Side-chain swaps in a minibinder against a DnaJ homolog

The target was DnaJ homolog subfamily C member 24 isoform X2, from Percomorphaceae, possibly just one domain of it: MCEAAEQDLYAVLGASPSDTVQQLRHRYQRLALQYHPDRLGGQCSSEAESGVKKFLEVDAAWRILSDQNTRRQYDLQRRATSAGLASRLHSLSGGHDLEPR

The starting binder was an 87-residue helical minibinder: SSSDDEEIEELIKEVEGLVERVEAKIDDDDDDDEIARKFVKWAKELIDIYKRAKKNPDDEDNRRRLKNIAKMLKVFARILQDILDDN

Folding the sequences together gives this model.
């Protein structure tokens, strides 16, 4: 998987920004089932840690997208991140403008 | 510490209670309950693994397993509660 772009919480859930909370819940639950607990009890600890990390990433995405207020804030940040990604290409050449607000 | 152990034990009791409530709500033959049945089975398996690992808590790998299982059980408590809240 290419890591050239920032992680999108909707992509983490395999979901669309237009999905309802109910649709997001079902996608979250299906993804959570893919990280089977058997790897925690009897498997190599490195595989168990990778599975737990991904499981918690799915849960973190759901916690943000499941609440109307935090979802709204994320969507605003997501738009700013898209503009900031283009701005980041510019700011790599002029990243000295660090004035605090 | 003993505070962490008490928190995990309370979490297990919470998940066990949620499992019982979800089991009372779902039907073995209902396709719409497939996801709920899988989470119930999973939660029971995690609790079983935790209880077995707890018997040898001095083992470094078991301490790591116990911490990871606790993190996953917190998520399962939310999932099971969401299933109960869903109409």
């Amino acid at each position: 998987m290419c890591e050239a772009a920032e992680q999108d919480l909707y992509a983490v859930l395999g979901a669309s920004p237009s999905d309802t909370v109910q649709q997001l819940r079902h996608r979250y639950q299906r993804l959570a089932l893919q990280y089977h607990p058997d790897r925690l009890g009897g498997q190599c600890s490195s595989e168990a840690e990778s599975g737990v990390k991904k499981f918690l990433e799915v849960d973190a995405a759901w916690r943000i997208l499941s609440d109307q207020n935090t979802r709204r804030q994320y969507d605003l940040q997501r738009r700013a991140t898209s503009a900031g990604l283009a701005s980041r290409l510019h700011s790599l050449s002029g990243g000295h403008d660090l004035e605090p607000r | 510490s003993s505070s962490d152990d008490e928190e995990i034990e309370e979490l297990i009791k919470e998940v066990e209670g949620l499992v019982e409530r979800v089991e009372a709500k779902i039907d073995d033959d209902d396709d719409d309950d497939e996801i709920a049945r899988k989470f119930v089975k999973w939660a029971k398996e995690l609790i079983d693994i935790y209880k077995r690992a707890k018997k040898n808590p001095d083992d470094e790998d078991n301490r790591r397993r116990l911490k990871n299982i606790a993190k996953m059980l917190k998520v399962f408590a939310r999932i099971l509660q969401d299933i109960l809240d869903d109409n």

At the site, binder helix 2 lay along target Q29, A32 and L33 and continued past H36 and P37. Binder helix 3 covered target V52, F55 and L56, flanked by salt bridges from binder R64 to target E49 and from binder R78 to target D59. All structures and binding effects here were computed, not measured, and may be mistaken. Each design was made from the best one so far, called the template.

1. R64->K, in binder helix 3, was predicted to leave stability unchanged. The arginine had formed a salt bridge with target E49, while lysine found no lasting partner, suggesting that this bridge contributed little.

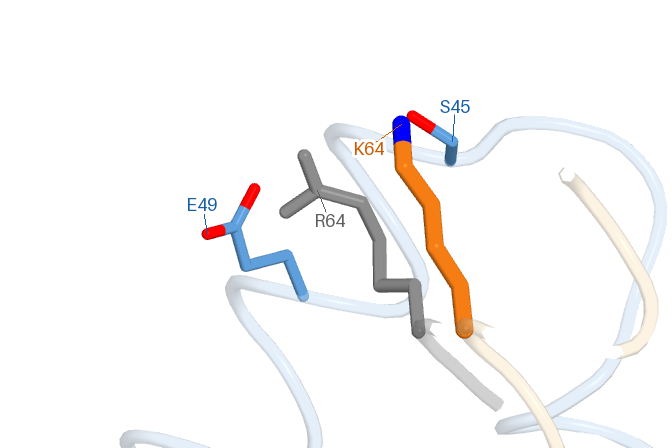
R64->K near target S45 and E49, with the old side chain gray, the new one orange and target residues blue. These views use one predicted model apiece and draw its polar contacts as dashes; the text counts only contacts that most of the models share.

2. F39->H, in helix 2, made no real difference to predicted stability. Phenylalanine had rested on target Q29, A32 and L33. Histidine kept the latter two and hydrogen-bonded to the Q29 backbone, perhaps an even trade.

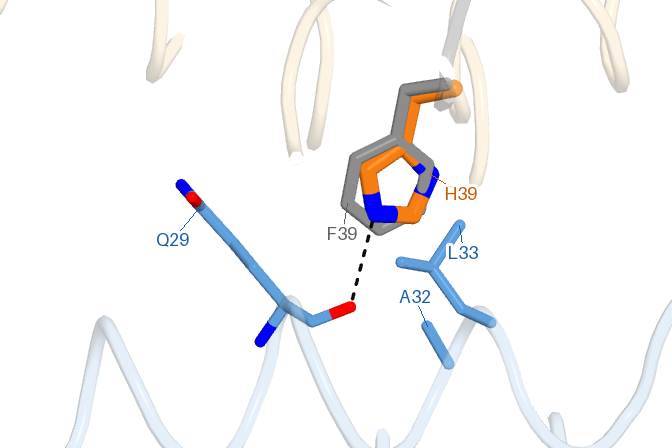
F39->H beside target Q29, A32 and L33.

3. Together, I49->Y, I69->L and K71->E were predicted neither to stabilize nor to destabilize the complex. Binder position 49 traded target G41 for P37 and a hydrogen bond to D38, while position 69 stayed peripheral. Position 71 touched target L56 with either charge, so its contact may have relied on the side chain's carbon stem.

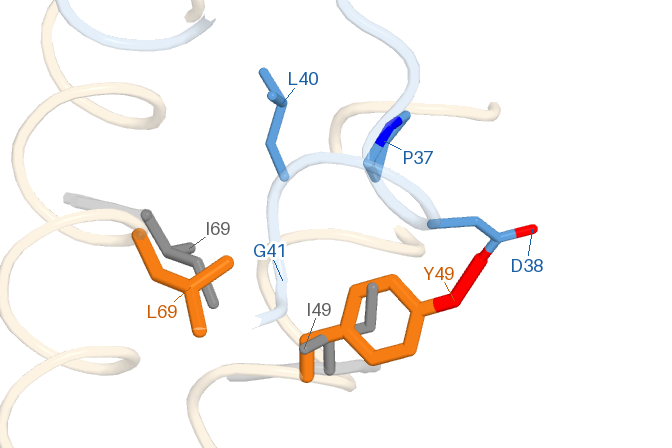
I49->Y and I69->L with target P37, D38, L40 and G41.

4. With L46->M, in helix 2, predicted stability held level. Methionine, another flexible nonpolar residue, sat against target P37 as leucine had.

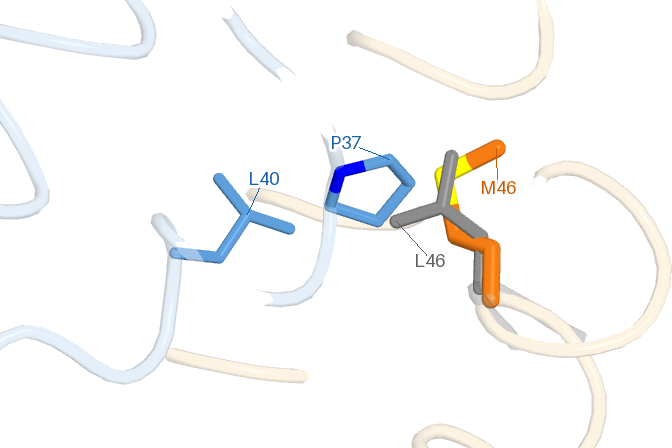
L46->M near target P37 and L40.

5. The swaps F39->Y, W42->Y and I69->N were jointly neutral in the prediction. Binder Y39 gained a hydrogen bond to the backbone of target Q29 but lost A32. Binder Y42 kept target L33 and H36 but lost P37, and binder N69 made no lasting contact. Gains and losses may have cancelled.

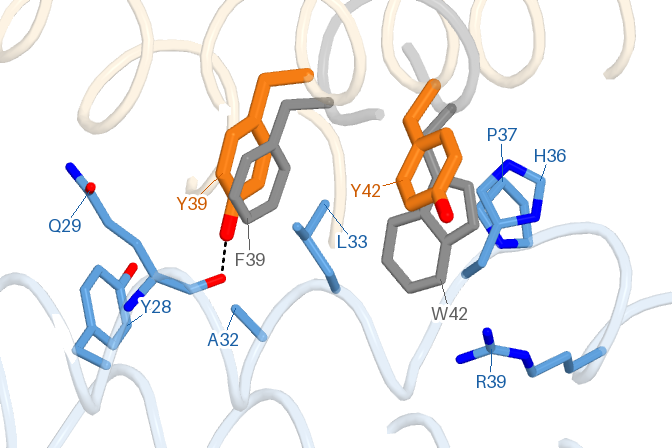
W42->Y and F39->Y facing target Q29, A32, L33, H36 and P37.

6. E45->D, K71->R and D82->N were predicted to destabilize the complex, so the starting binder remained the template. Binder D45 no longer sat near the like charge of target D38, position 71 still lay on target L56, and position 82 lost a glancing touch on target W62. These small shifts did not explain the result.

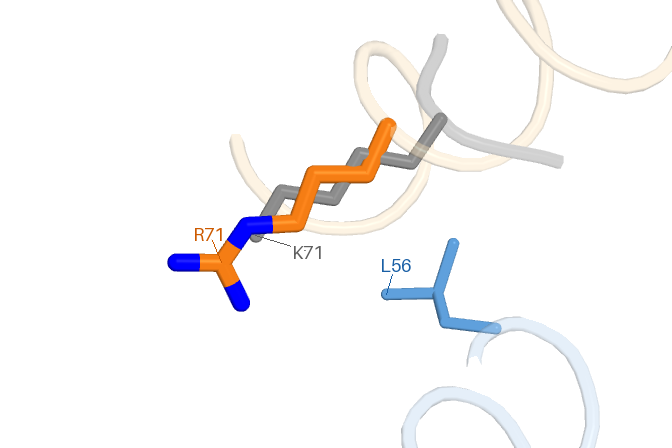
K71->R beside target L56.

7. D86->N, near the end of helix 3, was predicted to stabilize the complex and was carried forward. Both side chains only grazed target R25, but binder D82 now formed a salt bridge with that arginine. Removing a neighboring negative charge may have let this pair settle.

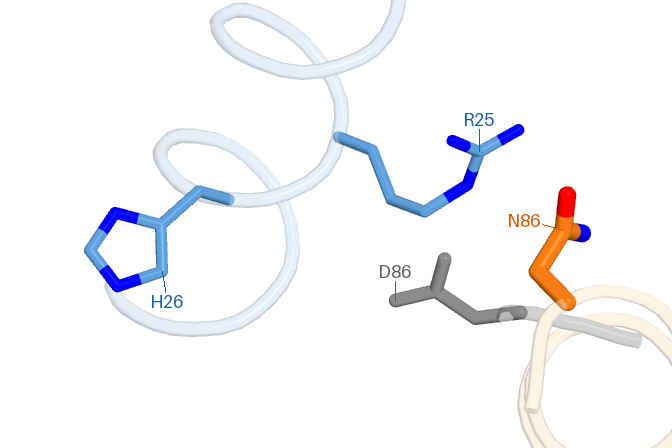
D86->N near target R25 and H26.

8. For D82->Q, the prediction was a destabilized complex. Glutamine hydrogen-bonded to target Q29, which binder I79 now touched too, but the salt bridge to target R25 was gone. The neutral contacts apparently could not replace the charged pair.

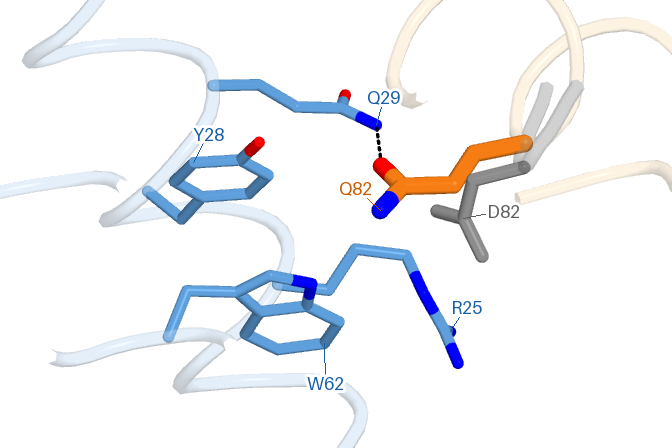
D82->Q among target R25, Y28, Q29 and W62.

9. Combining I49->G, V75->I and D82->N was predicted to destabilize the complex severely. No reliable bound arrangement emerged, so the new contacts were unknown. The old residues had met target G41, F55, D59 and R25. Glycine can loosen a helix and asparagine cannot form a salt bridge, but no single swap could be blamed.

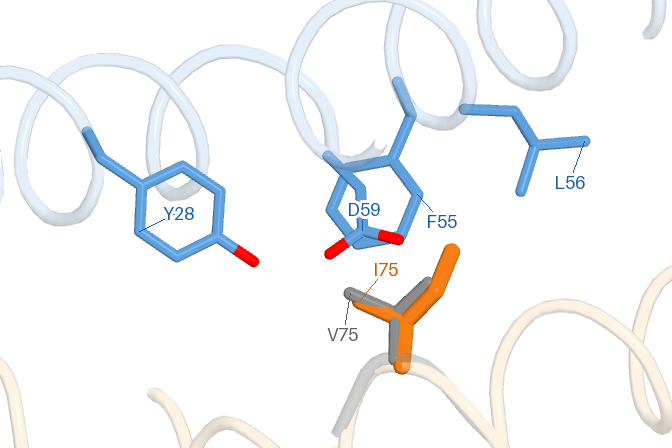
V75->I, laid onto the template's pose, with target Y28, F55, L56 and D59.

10. R64->H left predicted stability about where it was, and the template stood. Here the arginine had only brushed target C44 and E49, whereas histidine hydrogen-bonded to E49. Again the position seemed tolerant.

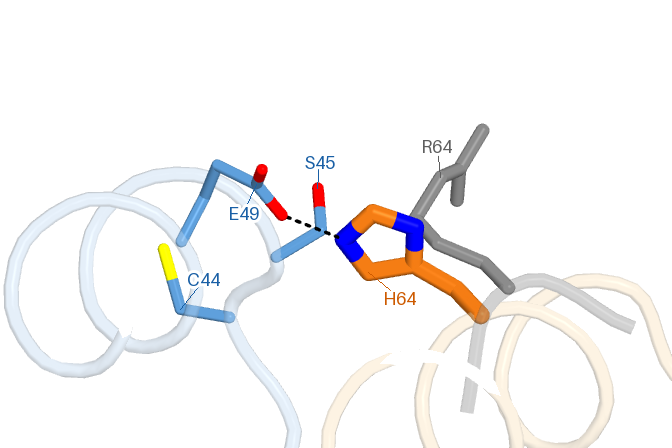
R64->H near target C44, S45 and E49.

11. On its own, V75->I was predicted to destabilize the complex. Isoleucine kept valine's contacts with target F55 and D59, and binder R65 gained a hydrogen bond to the backbone of target G41, but binder F76 lost target F55. The extra carbon may have crowded a snug patch.

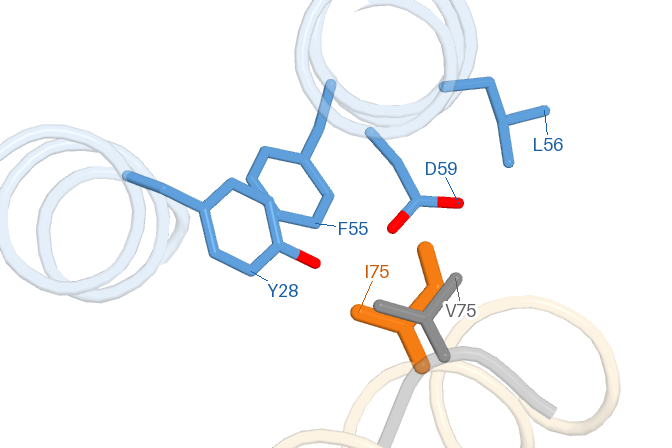
V75->I against target Y28, F55, L56 and D59.

12. A design with F39->Q, D61->T and I79->L was expected to destabilize the complex. Binder Q39 only skimmed the surface that the ring had covered, and T61 let go of target C44. Binder L79 added target A32 to its contact with Y28, and binder W42 hydrogen-bonded to target H36, apparently without making up the loss.

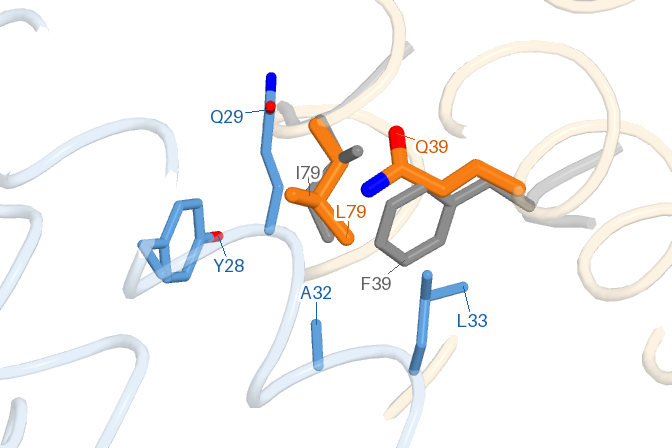
F39->Q and I79->L with target Y28, Q29, A32 and L33.

13. L46->K was predicted to destabilize the complex greatly. In this template the leucine had no persistent target contact. Lysine reached target H36, and binder D82 gained a hydrogen bond to target Q29. Those gains did not explain the drop, which may have reflected the cost of partly burying a charge.

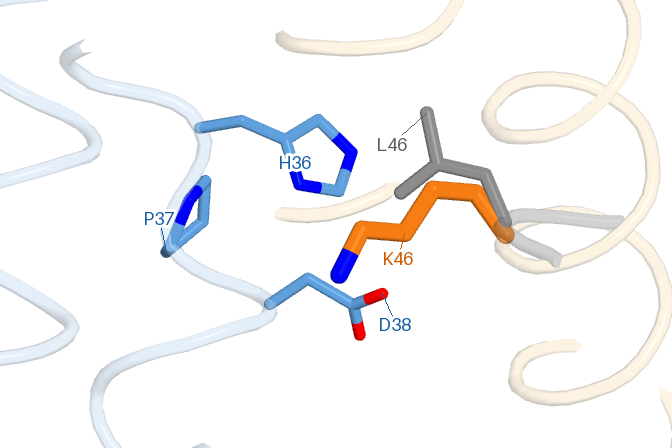
L46->K near target H36, P37 and D38.

14. W42->H, in helix 2, was predicted to stabilize the complex, and this design became the template. Tryptophan had lain on target L33 and H36, while histidine lay on L33 and P37. The smaller ring may have fitted better beside the proline.

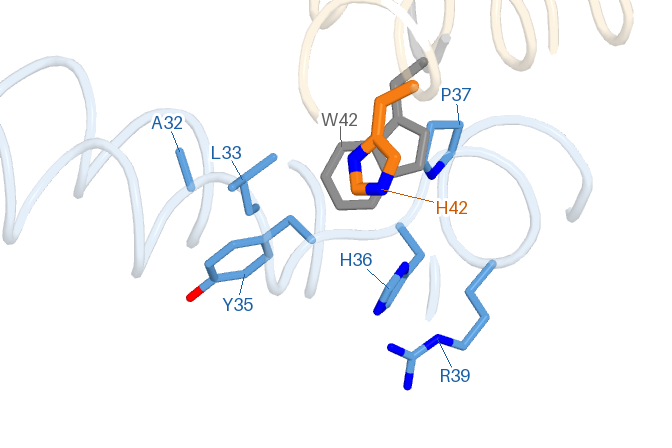
W42->H facing target L33, Y35, H36 and P37.

15. Destabilization was the prediction for L46->V. Both residues touched target P37, but binder I49 lost P37, and both it and binder R65 shifted from target G42 to L40. Valine branches close to the backbone and suits helices less well, which may have disturbed the local fit.

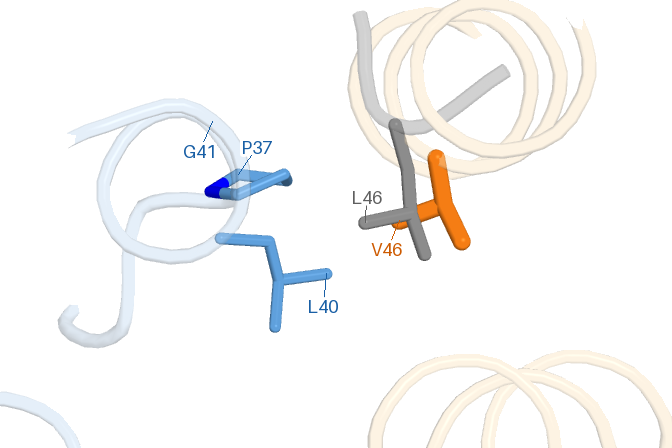
L46->V beside target P37, L40 and G41.

16. K13->R, E45->D and L46->A together were predicted to stabilize the complex, and all three entered the template. Binder position 13, in helix 1, stayed clear of the target, while positions 45 and 46 still touched target P37. Binder H42 gained a hydrogen bond to the backbone of target L33, and binder M72 reached target Y35 and P37. Shorter side chains may have allowed a closer approach, though no swap was tested alone.

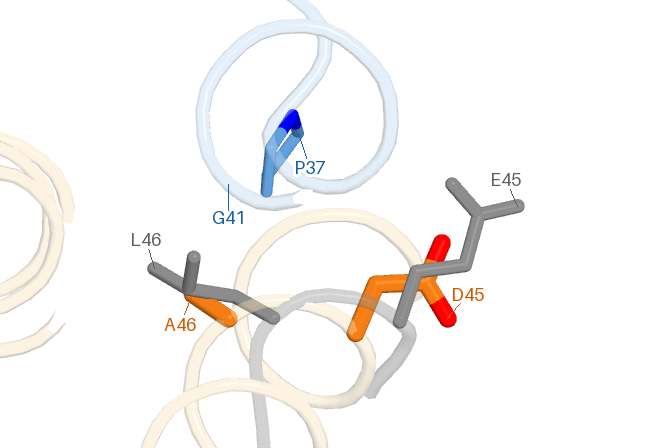
E45->D and L46->A near target P37 and G41.

17. A46->Y brought a large predicted destabilization. Tyrosine kept target P37, added L40 and hydrogen-bonded to the backbone of target Y35. However, binder H42 lost its hydrogen bond, and binder I49 and D61 lost target D38 and C44, respectively. The bulky ring probably made its contacts at its neighbors' expense.

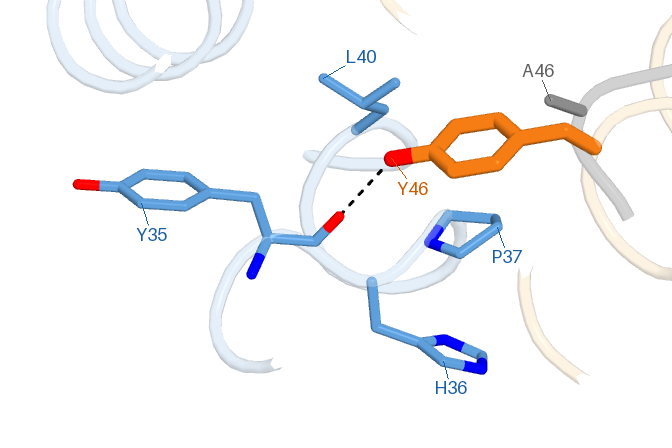
A46->Y among target Y35, H36, P37 and L40.

18. I49->N, N68->Y and V75->L were predicted to destabilize the complex sharply. Binder I49 had covered target P37, D38 and G41, but asparagine scarcely reached D38. Binder Y68 added target L40 to V52, and binder L75 kept valine's partners. Binder H42 came away from target L33 and P37, suggesting that the combination unseated helix 2.

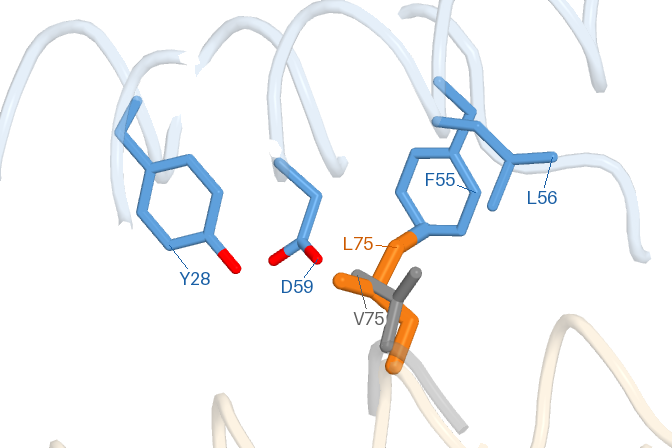
V75->L with target Y28, F55, L56 and D59.

19. With I35->P, H42->V and N86->D, the complex was predicted to be strongly destabilized. Proline, which tends to disrupt helices, gave up target Q29 and L33. Valine kept target H36 and P37 but lost L33 and the hydrogen bond to it, and aspartate lost target R25. Any of these could have contributed.

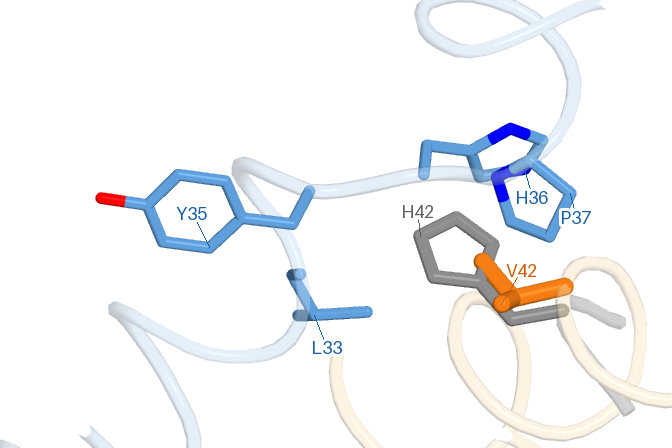
H42->V near target L33, Y35, H36 and P37.

The best binder was design 16, which carried K13->R, W42->H, E45->D, L46->A and D86->N and was predicted to form a far more stable complex than the start, with a confidently modelled interface: SSSDDEEIEELIREVEGLVERVEAKIDDDDDDDEIARKFVKHAKDAIDIYKRAKKNPDDEDNRRRLKNIAKMLKVFARILQDILDNN

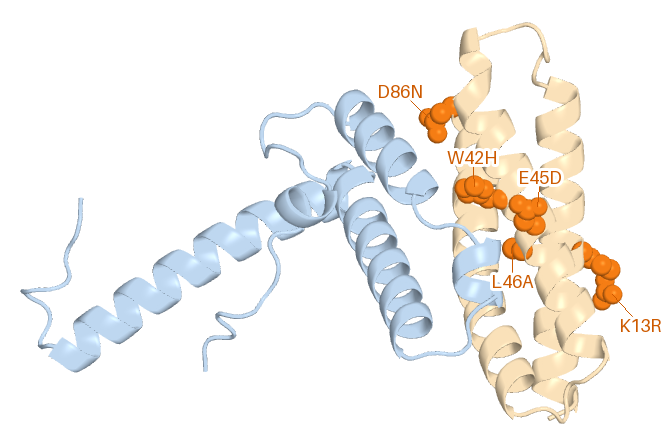
The final complex, with the target pale blue, the binder pale orange and the side chains changed from the start as orange spheres.

The predictions favored a binder whose helix 2 fitted closely around target L33 and P37. That meant a ring at binder position 39, histidine at 42, and a sizeable, mostly nonpolar residue at 49. Alanine at 46 did best, in company with binder D45 and R13, while lysine, tyrosine and valine there were disfavored.

On helix 3, the favored design set binder M72, V75 and F76 against target F55, with valine preferred to isoleucine at 75. It kept binder R78 paired with target D59, and binder D82 paired with target R25 beside a neutral N86. Binder position 64 tolerated change. Above all, the predictions argued against removing the charge at 82 and against adding bulk that displaced neighboring contacts, even when the new side chain made contacts of its own.